# Editing a minibinder against a VapC family toxin

The target, a type II toxin-antitoxin system VapC family toxin from Methylococcaceae, had this sequence: MNLLLDTHILLWTLAKPKQLPKKAAEAIYLADTVFFSPVNLWEIGIKSTIWPEFGIKRIEDIHAGALKSNLQELVITASDTMLATQLAMIHRDPFDRLLIAQSHNKQYQLVTVDDKIAQYQLPYIMSV

The starting design was a 77-residue minibinder: MSLRTRIRHQLDRLPLFYRYVVSHDPEIAGIITLEAVEELVAELHARVEAMDDEELERFDRAFKRAVFRKLEELDRQ

Predicted structure:
Amino acid sequence: MNLLLDTHILLWTLAKPKQLPKKAAEAIYLADTVFFSPVNLWEIGIKSTIWPEFGIKRIEDIHAGALKSNLQELVITASDTMLATQLAMIHRDPFDRLLIAQSHNKQYQLVTVDDKIAQYQLPYIMSV
Amino acid sequence: MSLRTRIRHQLDRLPLFYRYVVSHDPEIAGIITLEAVEELVAELHARVEAMDDEELERFDRAFKRAVFRKLEELDRQ
């Protein structure tokens, strides 16, 4: 099973493991490959004033930590961006819509705590 | 992806699993250190490199079973 992490799951995995849901931890550790997206880093950078609770001051540290932990980058394609614009307007957040599109195109499991993402009821969404 | 490559990826994530375990059971840090886990990962990489297909399949099943059992144990605490 190959996973793509949403931004909160990624941050908990790397910085706040006690807060990581058990179902997510089981999936992450037993997975064949765990991916993160440039979208995760972009969202962290845009919303930097929101995560002082993570004790992280630079997105470069998250990127380095992900690579050191053998998480793999899932590059964004034109197909991903076009598909993101075509999703039903259940969830308006462009970062999350792009993650959904990447998961769809690769058939990777998107690990997420976001109830609005779960409302898409897609087989590649892993609600934790 | 080959089974050997998949196992190597899982081994490289073992330090993340250790941090998860310690976050739920801090006494483990007094028994096994992160440094000891990293040394074990290096040794396991060497062993996995030398395994044949049947040995890799047995290792994969045993490794996954051990991880799953530890997660269940932490959940009961």
């Amino acid at each position: 099973m190959n996973l793509l992490l949403d931004t909160h799951i990624l941050l908990w995995t790397l910085a706040k493991p006690k807060q990581l849901p058990k179902k997510a931890a089981e999936a992450i550790y037993l997975a064949d490959t765990v991916f993160f997206s440039p979208v995760n880093l972009w969202e962290i950078g845009i919303k930097s004033t929101i995560w002082p609770e993570f004790g992280i001051k630079r997105i470069e540290d998250i990127h380095a930590g992900a690579l050191k932990s053998n998480l793999q980058e899932l590059v964004i394609t034109a197909s991903d961006t076009m598909l993101a614009t075509q999703l039903a307007m259940i969830h308006r957040d462009p970062f999350d819509r792009l993650l959904i599109a990447q998961s769809h195109n690769k058939q990777y499991q998107l690990v997420t705590v976001d109830d609005k993402i779960a409302q898409y009821q897609l087989p590649y969404i892993m609600s934790v | 992806m080959s089974l050997r490559t998949r196992i190597r990826h899982q081994l490289d994530r073992l330090p993340l699993f250790y941090r998860y375990v310690v976050s739920h059971d801090p006494e483990i840090a007094g028994i096994i250190t992160l440094e000891a886990v990293e040394e074990l990962v290096a040794e396991l990489h060497a062993r996995v490199e030398a395994m044949d297909d049947e040995e890799l399949e047995r290792f994969d099943r045993a490794f996954k079973r051990a991880v799953f059992r530890k997660l269940e144990e932490l959940d009961r605490q």

The site centred on a largely helical stretch of the target from Thr13 to Leu30, with neighbouring residues at Ala31 to Val34 and around Asn70. The binder met it with helices 1 and 4 and served as the first lead. Every structure and binding effect described here was computed, not measured.

## Arg13 to Glu and Asp75 to Asn

Binder Arg13 hydrogen-bonded to the target backbone at Ile28 and Ala31 and lay against Val34, while binder Asp75 formed a salt bridge with target Lys22. Together, the edits greatly decreased predicted affinity. The mutant could not be placed reliably on the target, and either edit might have been responsible.

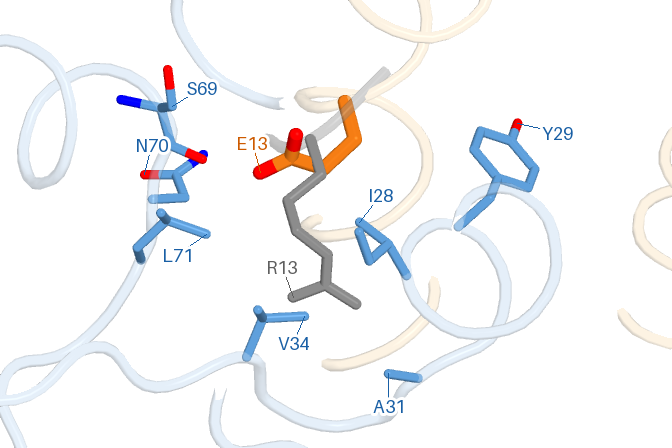
Arg13 to Glu near target Ile28, Ala31 and Val34, with the old side chain gray, the new one orange and target residues blue. The close-ups each come from a single predicted structure, whose polar contacts are dashed; the description keeps to bonds found in a majority of the models.

## Arg13 to Glu

This mutant changed only the arginine that bonded to the target backbone. The predicted consequence was much weaker binding, again without a dependable pose, so this edit sufficed to do the damage. Arginine donates hydrogen bonds to backbone carbonyls, whereas glutamate cannot and was probably repelled by them.

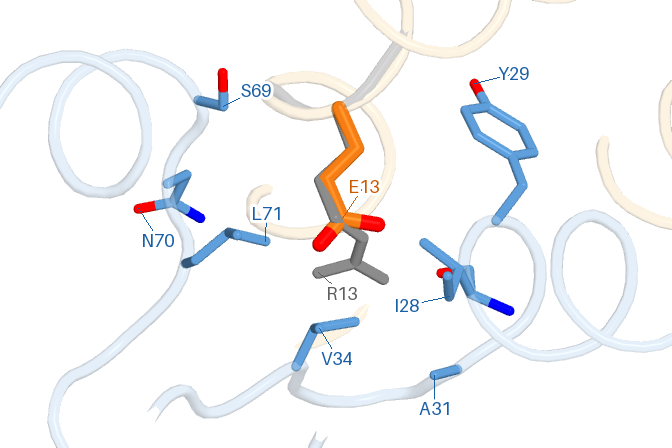
Arg13 to Glu, laid onto the earlier design's pose, near target Ile28, Ala31 and Val34.

## Leu71 to Met

Binder Leu71, in helix 4, rested against target Glu26. In the model, methionine neither helped nor hurt binding. It retained that contact and reached target Lys22, suggesting that either hydrophobic side chain could fill the space. Leucine stayed.

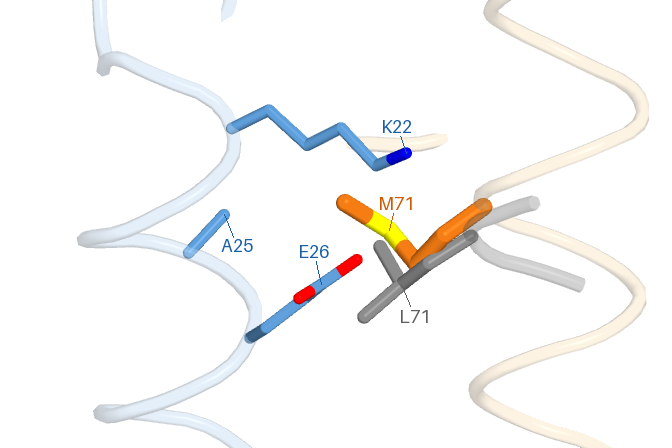
Leu71 to Met beside target Lys22, Ala25 and Glu26.

## Leu14 to Ala

Binder Leu14, in helix 1, had no steady contact with the target. The alanine mutant was predicted to perform like the current lead and was not adopted. Alanine made no steady contact either, so the position probably contributed little to the interface.

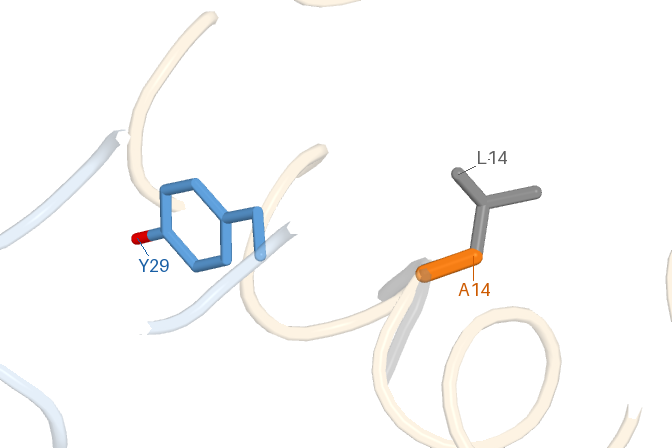
Leu14 to Ala near target Tyr29.

## His9 to Asn

Binder His9, in helix 1, hydrogen-bonded to target Gln72. Changing it to asparagine increased predicted affinity, and this mutant became the current lead. Asn9 bonded to the backbone of target Asp32 and, through its own backbone, to target Asn70. Binder Leu16 also gained contact with target Tyr29, although binder Gln10 lost its bond to target Ala31. The compact amide may have let the helix seat better.

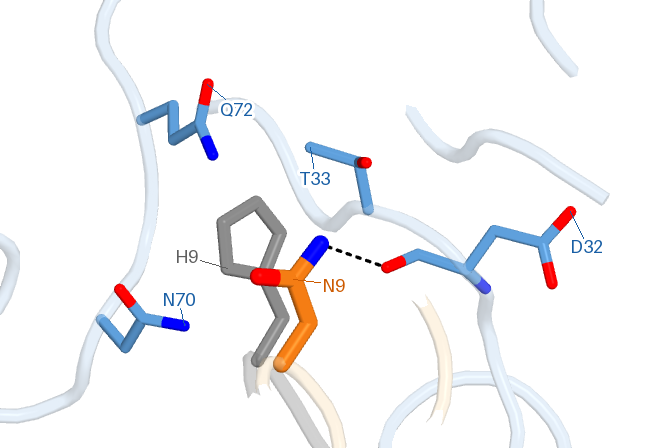
His9 to Asn among target Asp32, Thr33, Asn70 and Gln72.

## Tyr20 to Asp

Binder Tyr20, in helix 1, nestled among target Pro17, Leu20, Ala25 and Tyr29. With aspartate, modelled binding weakened, so tyrosine stayed. Asp20 found a hydrogen bond to target Thr13 but lost Pro17 and Tyr29, and nearby contacts rearranged. A short, charged side chain was probably a poor substitute for a ring on this largely nonpolar patch.

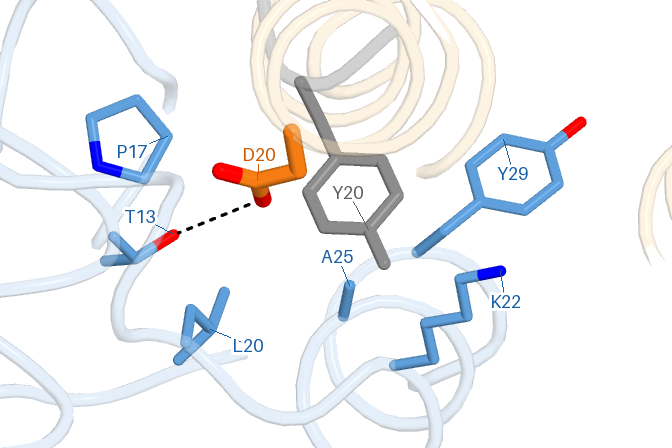
Tyr20 to Asp among target Thr13, Pro17, Leu20, Ala25 and Tyr29.

## Ser23 to Asn and His24 to Glu

In helix 1, binder Ser23 touched target Pro17 and Lys18 and hydrogen-bonded to the Lys18 backbone, while binder His24 leaned on the same lysine. The paired edits badly hurt predicted binding and were dropped. Asn23 lacked the backbone bond, and Glu24 only grazed Lys18 despite their opposite charges. Either loss could have mattered.

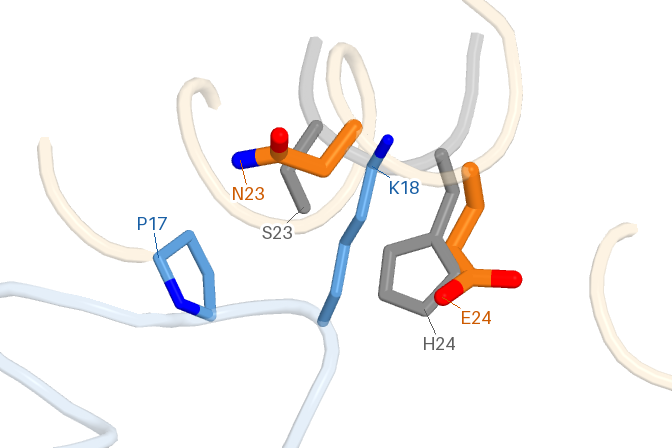
Ser23 to Asn and His24 to Glu beside target Pro17 and Lys18.

## Val67 to Gln

Binder Val67, in helix 4, sat against target Leu30. The glutamine mutant fell far below the current lead in predicted binding. Gln67 still touched Leu30, and binder Asn9 lost its bond to target Asn70, but these contacts hardly explained so large a drop. Crowding a polar amide against leucine may have been costly.

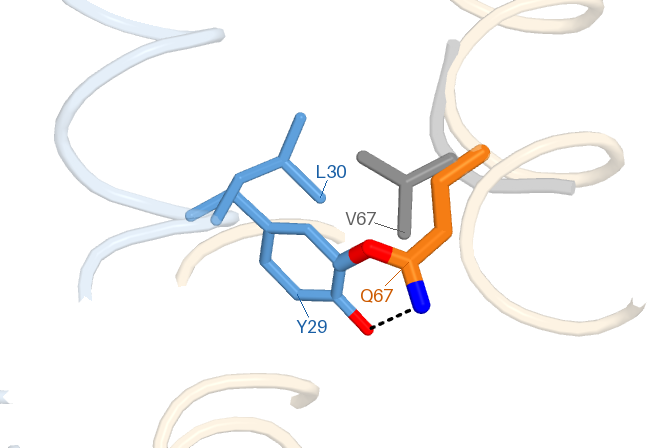
Val67 to Gln beside target Tyr29 and Leu30.

## Arg6 to His and Asp75 to Ser

Binder Arg6 formed a salt bridge with target Asp32, as binder Asp75 did with target Lys22. Replacing both left predicted affinity about the same, and the lead was retained. His6 hydrogen-bonded to Asp32, Ser75 scarcely reached Lys22, and the bond from binder Asn9 to target Asn70 disappeared. These interactions seemed dispensable, although offsetting effects of the edits could not be excluded.

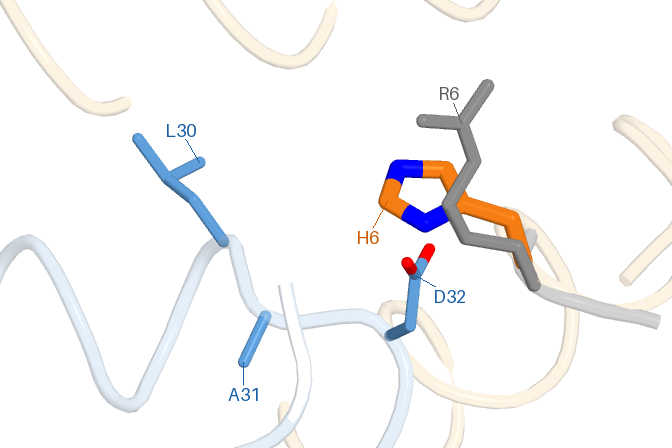
Arg6 to His near target Leu30, Ala31 and Asp32.

## Asp75 to Glu

This edit lengthened the binder's acidic partner for target Lys22, in helix 4. Computed binding was preserved, and aspartate stayed. Glu75 kept the salt bridge, while binder Lys64 lost contact with target Leu30. The flexible lysine could probably accommodate either acid.

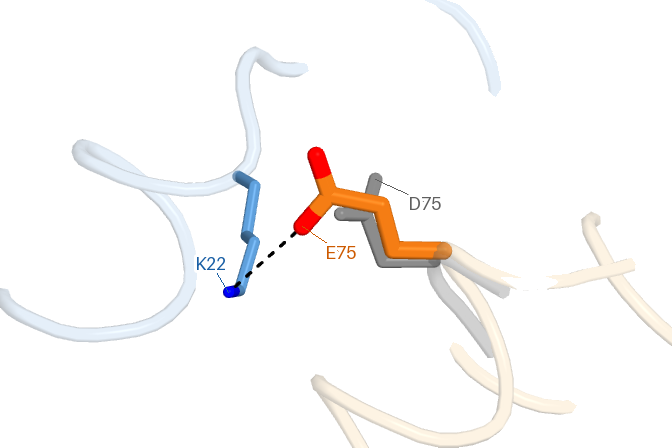
Asp75 to Glu beside target Lys22.

## Leu16 to Phe

Binder Leu16, in helix 1, fitted among target Thr13, Tyr29 and Ser69. Phenylalanine severely hurt predicted binding and was rejected. The ring kept Thr13 but otherwise shifted to target Leu20, Ala25 and Ile28, while binder Tyr20 lost its hold on target Leu20 and Tyr29. The extra bulk apparently disturbed its neighbour's fit, despite new contacts elsewhere.

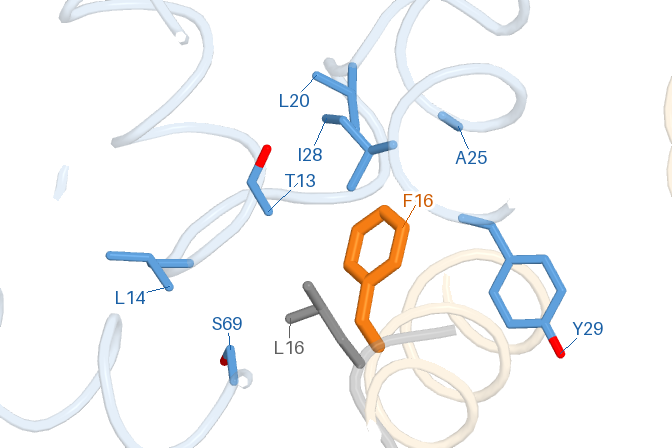
Leu16 to Phe among target Thr13, Leu20, Ala25, Ile28, Tyr29 and Ser69.

## Ser23 to Thr

Here a methyl group was added to the binder serine that bonded to the backbone of target Lys18. The mutant was predicted to underperform the current lead. Thr23 still touched target Pro17 and Lys18 but lost the hydrogen bond, perhaps because branching turned its hydroxyl away.

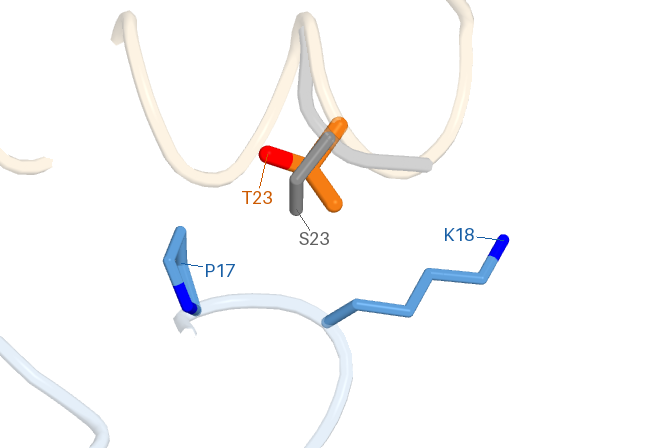
Ser23 to Thr beside target Pro17 and Lys18.

## Leu16 to Lys

Lysine replaced the binder leucine lodged among target Thr13, Tyr29 and Ser69. The change sharply decreased predicted affinity, so leucine remained. Of those partners, Lys16 kept only Tyr29. Taken with the phenylalanine result, this suggested a pocket that needed both nonpolar character and moderate size.

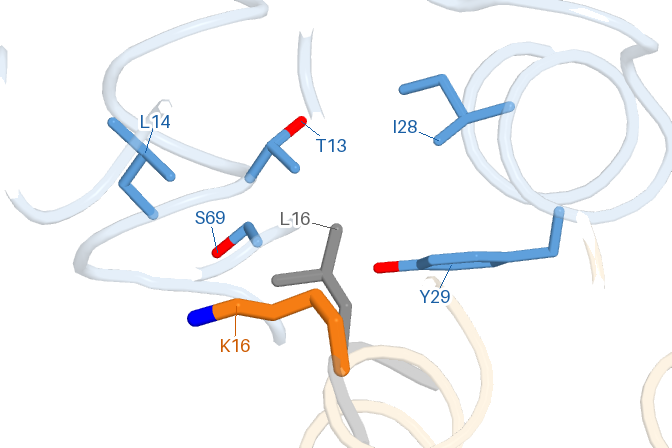
Leu16 to Lys among target Thr13, Tyr29 and Ser69.

## Ser23 to Tyr

Binder Ser23, the hydrogen-bond partner of the target Lys18 backbone, was exchanged for an aromatic residue. The computed result was greatly weakened binding, and serine stayed. Tyr23 touched target Pro17 and Lys18 without making the bond. Asparagine, threonine and tyrosine had all lost it, suggesting that serine's small size positioned its hydroxyl particularly well.

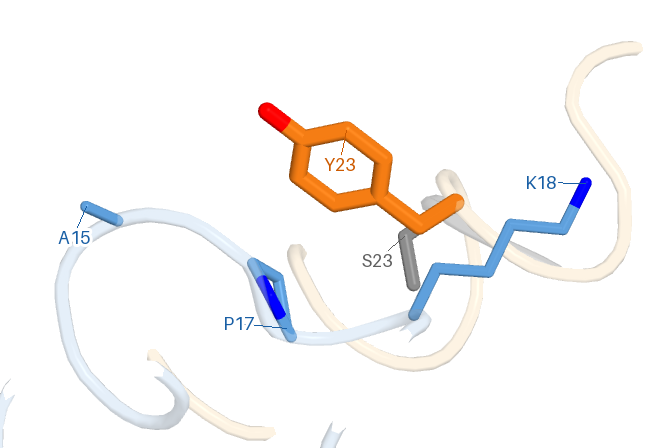
Ser23 to Tyr near target Ala15, Pro17 and Lys18.

## Phe68 to Arg

Binder Phe68, in helix 4, lay against target Glu26. Arginine helped predicted binding, and the mutant, which also carried Asn9, became the current lead. Arg68 formed a salt bridge with Glu26 and touched target Leu30. It probably suited this mixed surface by offering a charged tip to the acid and a hydrocarbon stem to the leucine.

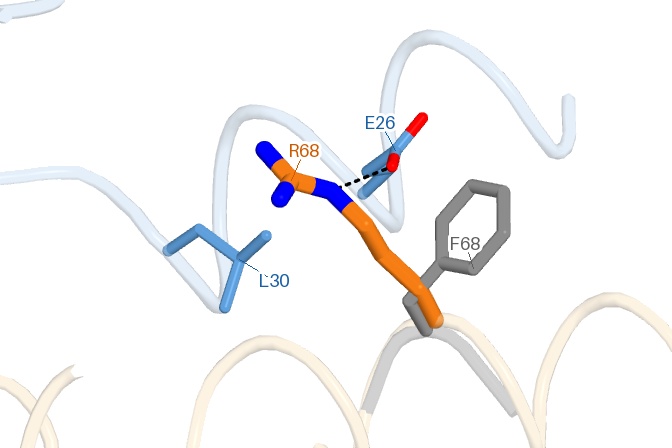
Phe68 to Arg beside target Glu26 and Leu30.

## Gln10 to Met and Glu72 to Asp

Binder Gln10, in helix 1, touched target Leu30 and hydrogen-bonded to its backbone, while binder Glu72, in helix 4, only brushed target Lys22. The double mutant was predicted to outperform the current lead and replaced it. Met10 gave up the hydrogen bond but stayed against Leu30, and Asp72 formed a salt bridge with Lys22. A better nonpolar match, the new charge pair or both could have explained the gain, since neither edit was tried alone.

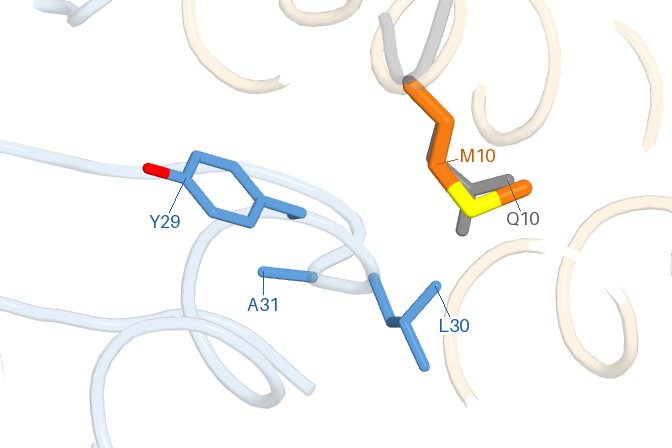
Gln10 to Met near target Tyr29, Leu30 and Ala31.

## The resulting design

The best design combined His9 to Asn, Phe68 to Arg, Gln10 to Met and Glu72 to Asp. It had a confidently modelled interface and far better predicted binding than the start.

Its sequence was: MSLRTRIRNMLDRLPLFYRYVVSHDPEIAGIITLEAVEELVAELHARVEAMDDEELERFDRAFKRAVRRKLDELDRQ

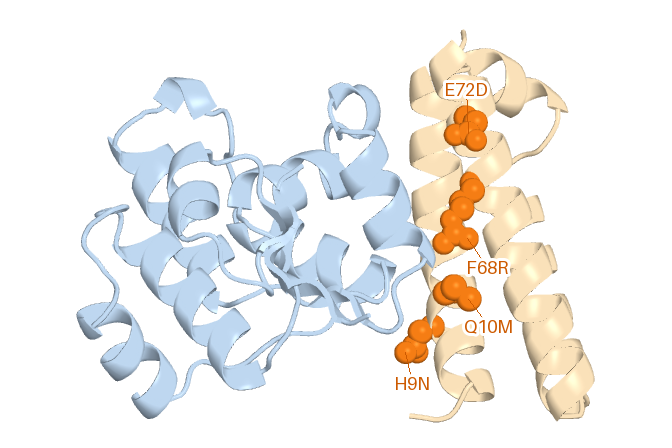
The whole final complex, with the target pale blue, the binder pale orange and side chains that differ from the start as orange spheres.

## What this target wanted from a binder

In binder helix 1, the predictions favoured arginine at 13 and asparagine at 9, both bonding to the target backbone between Ile28 and Asp32. They favoured a medium-sized hydrophobe, leucine, at 16 and a tyrosine ring at 20 to cover the patch around target Tyr29. Position 23 did best with a small serine bonding to the backbone of target Lys18.

In binder helix 4, the predictions favoured nonpolar valine at 67 against target Leu30 and positively charged arginine at 68 opposite target Glu26. Methionine at 10 and aspartate at 72 were supported only as a pair. Binder positions 14, 71 and 75 tolerated the substitutions tried singly, and histidine at 6 was tolerated alongside serine at 75.

The predictions argued against an acid at binder position 13 or 20, extra bulk or charge at 16, anything larger than serine at 23, and a polar amide at 67.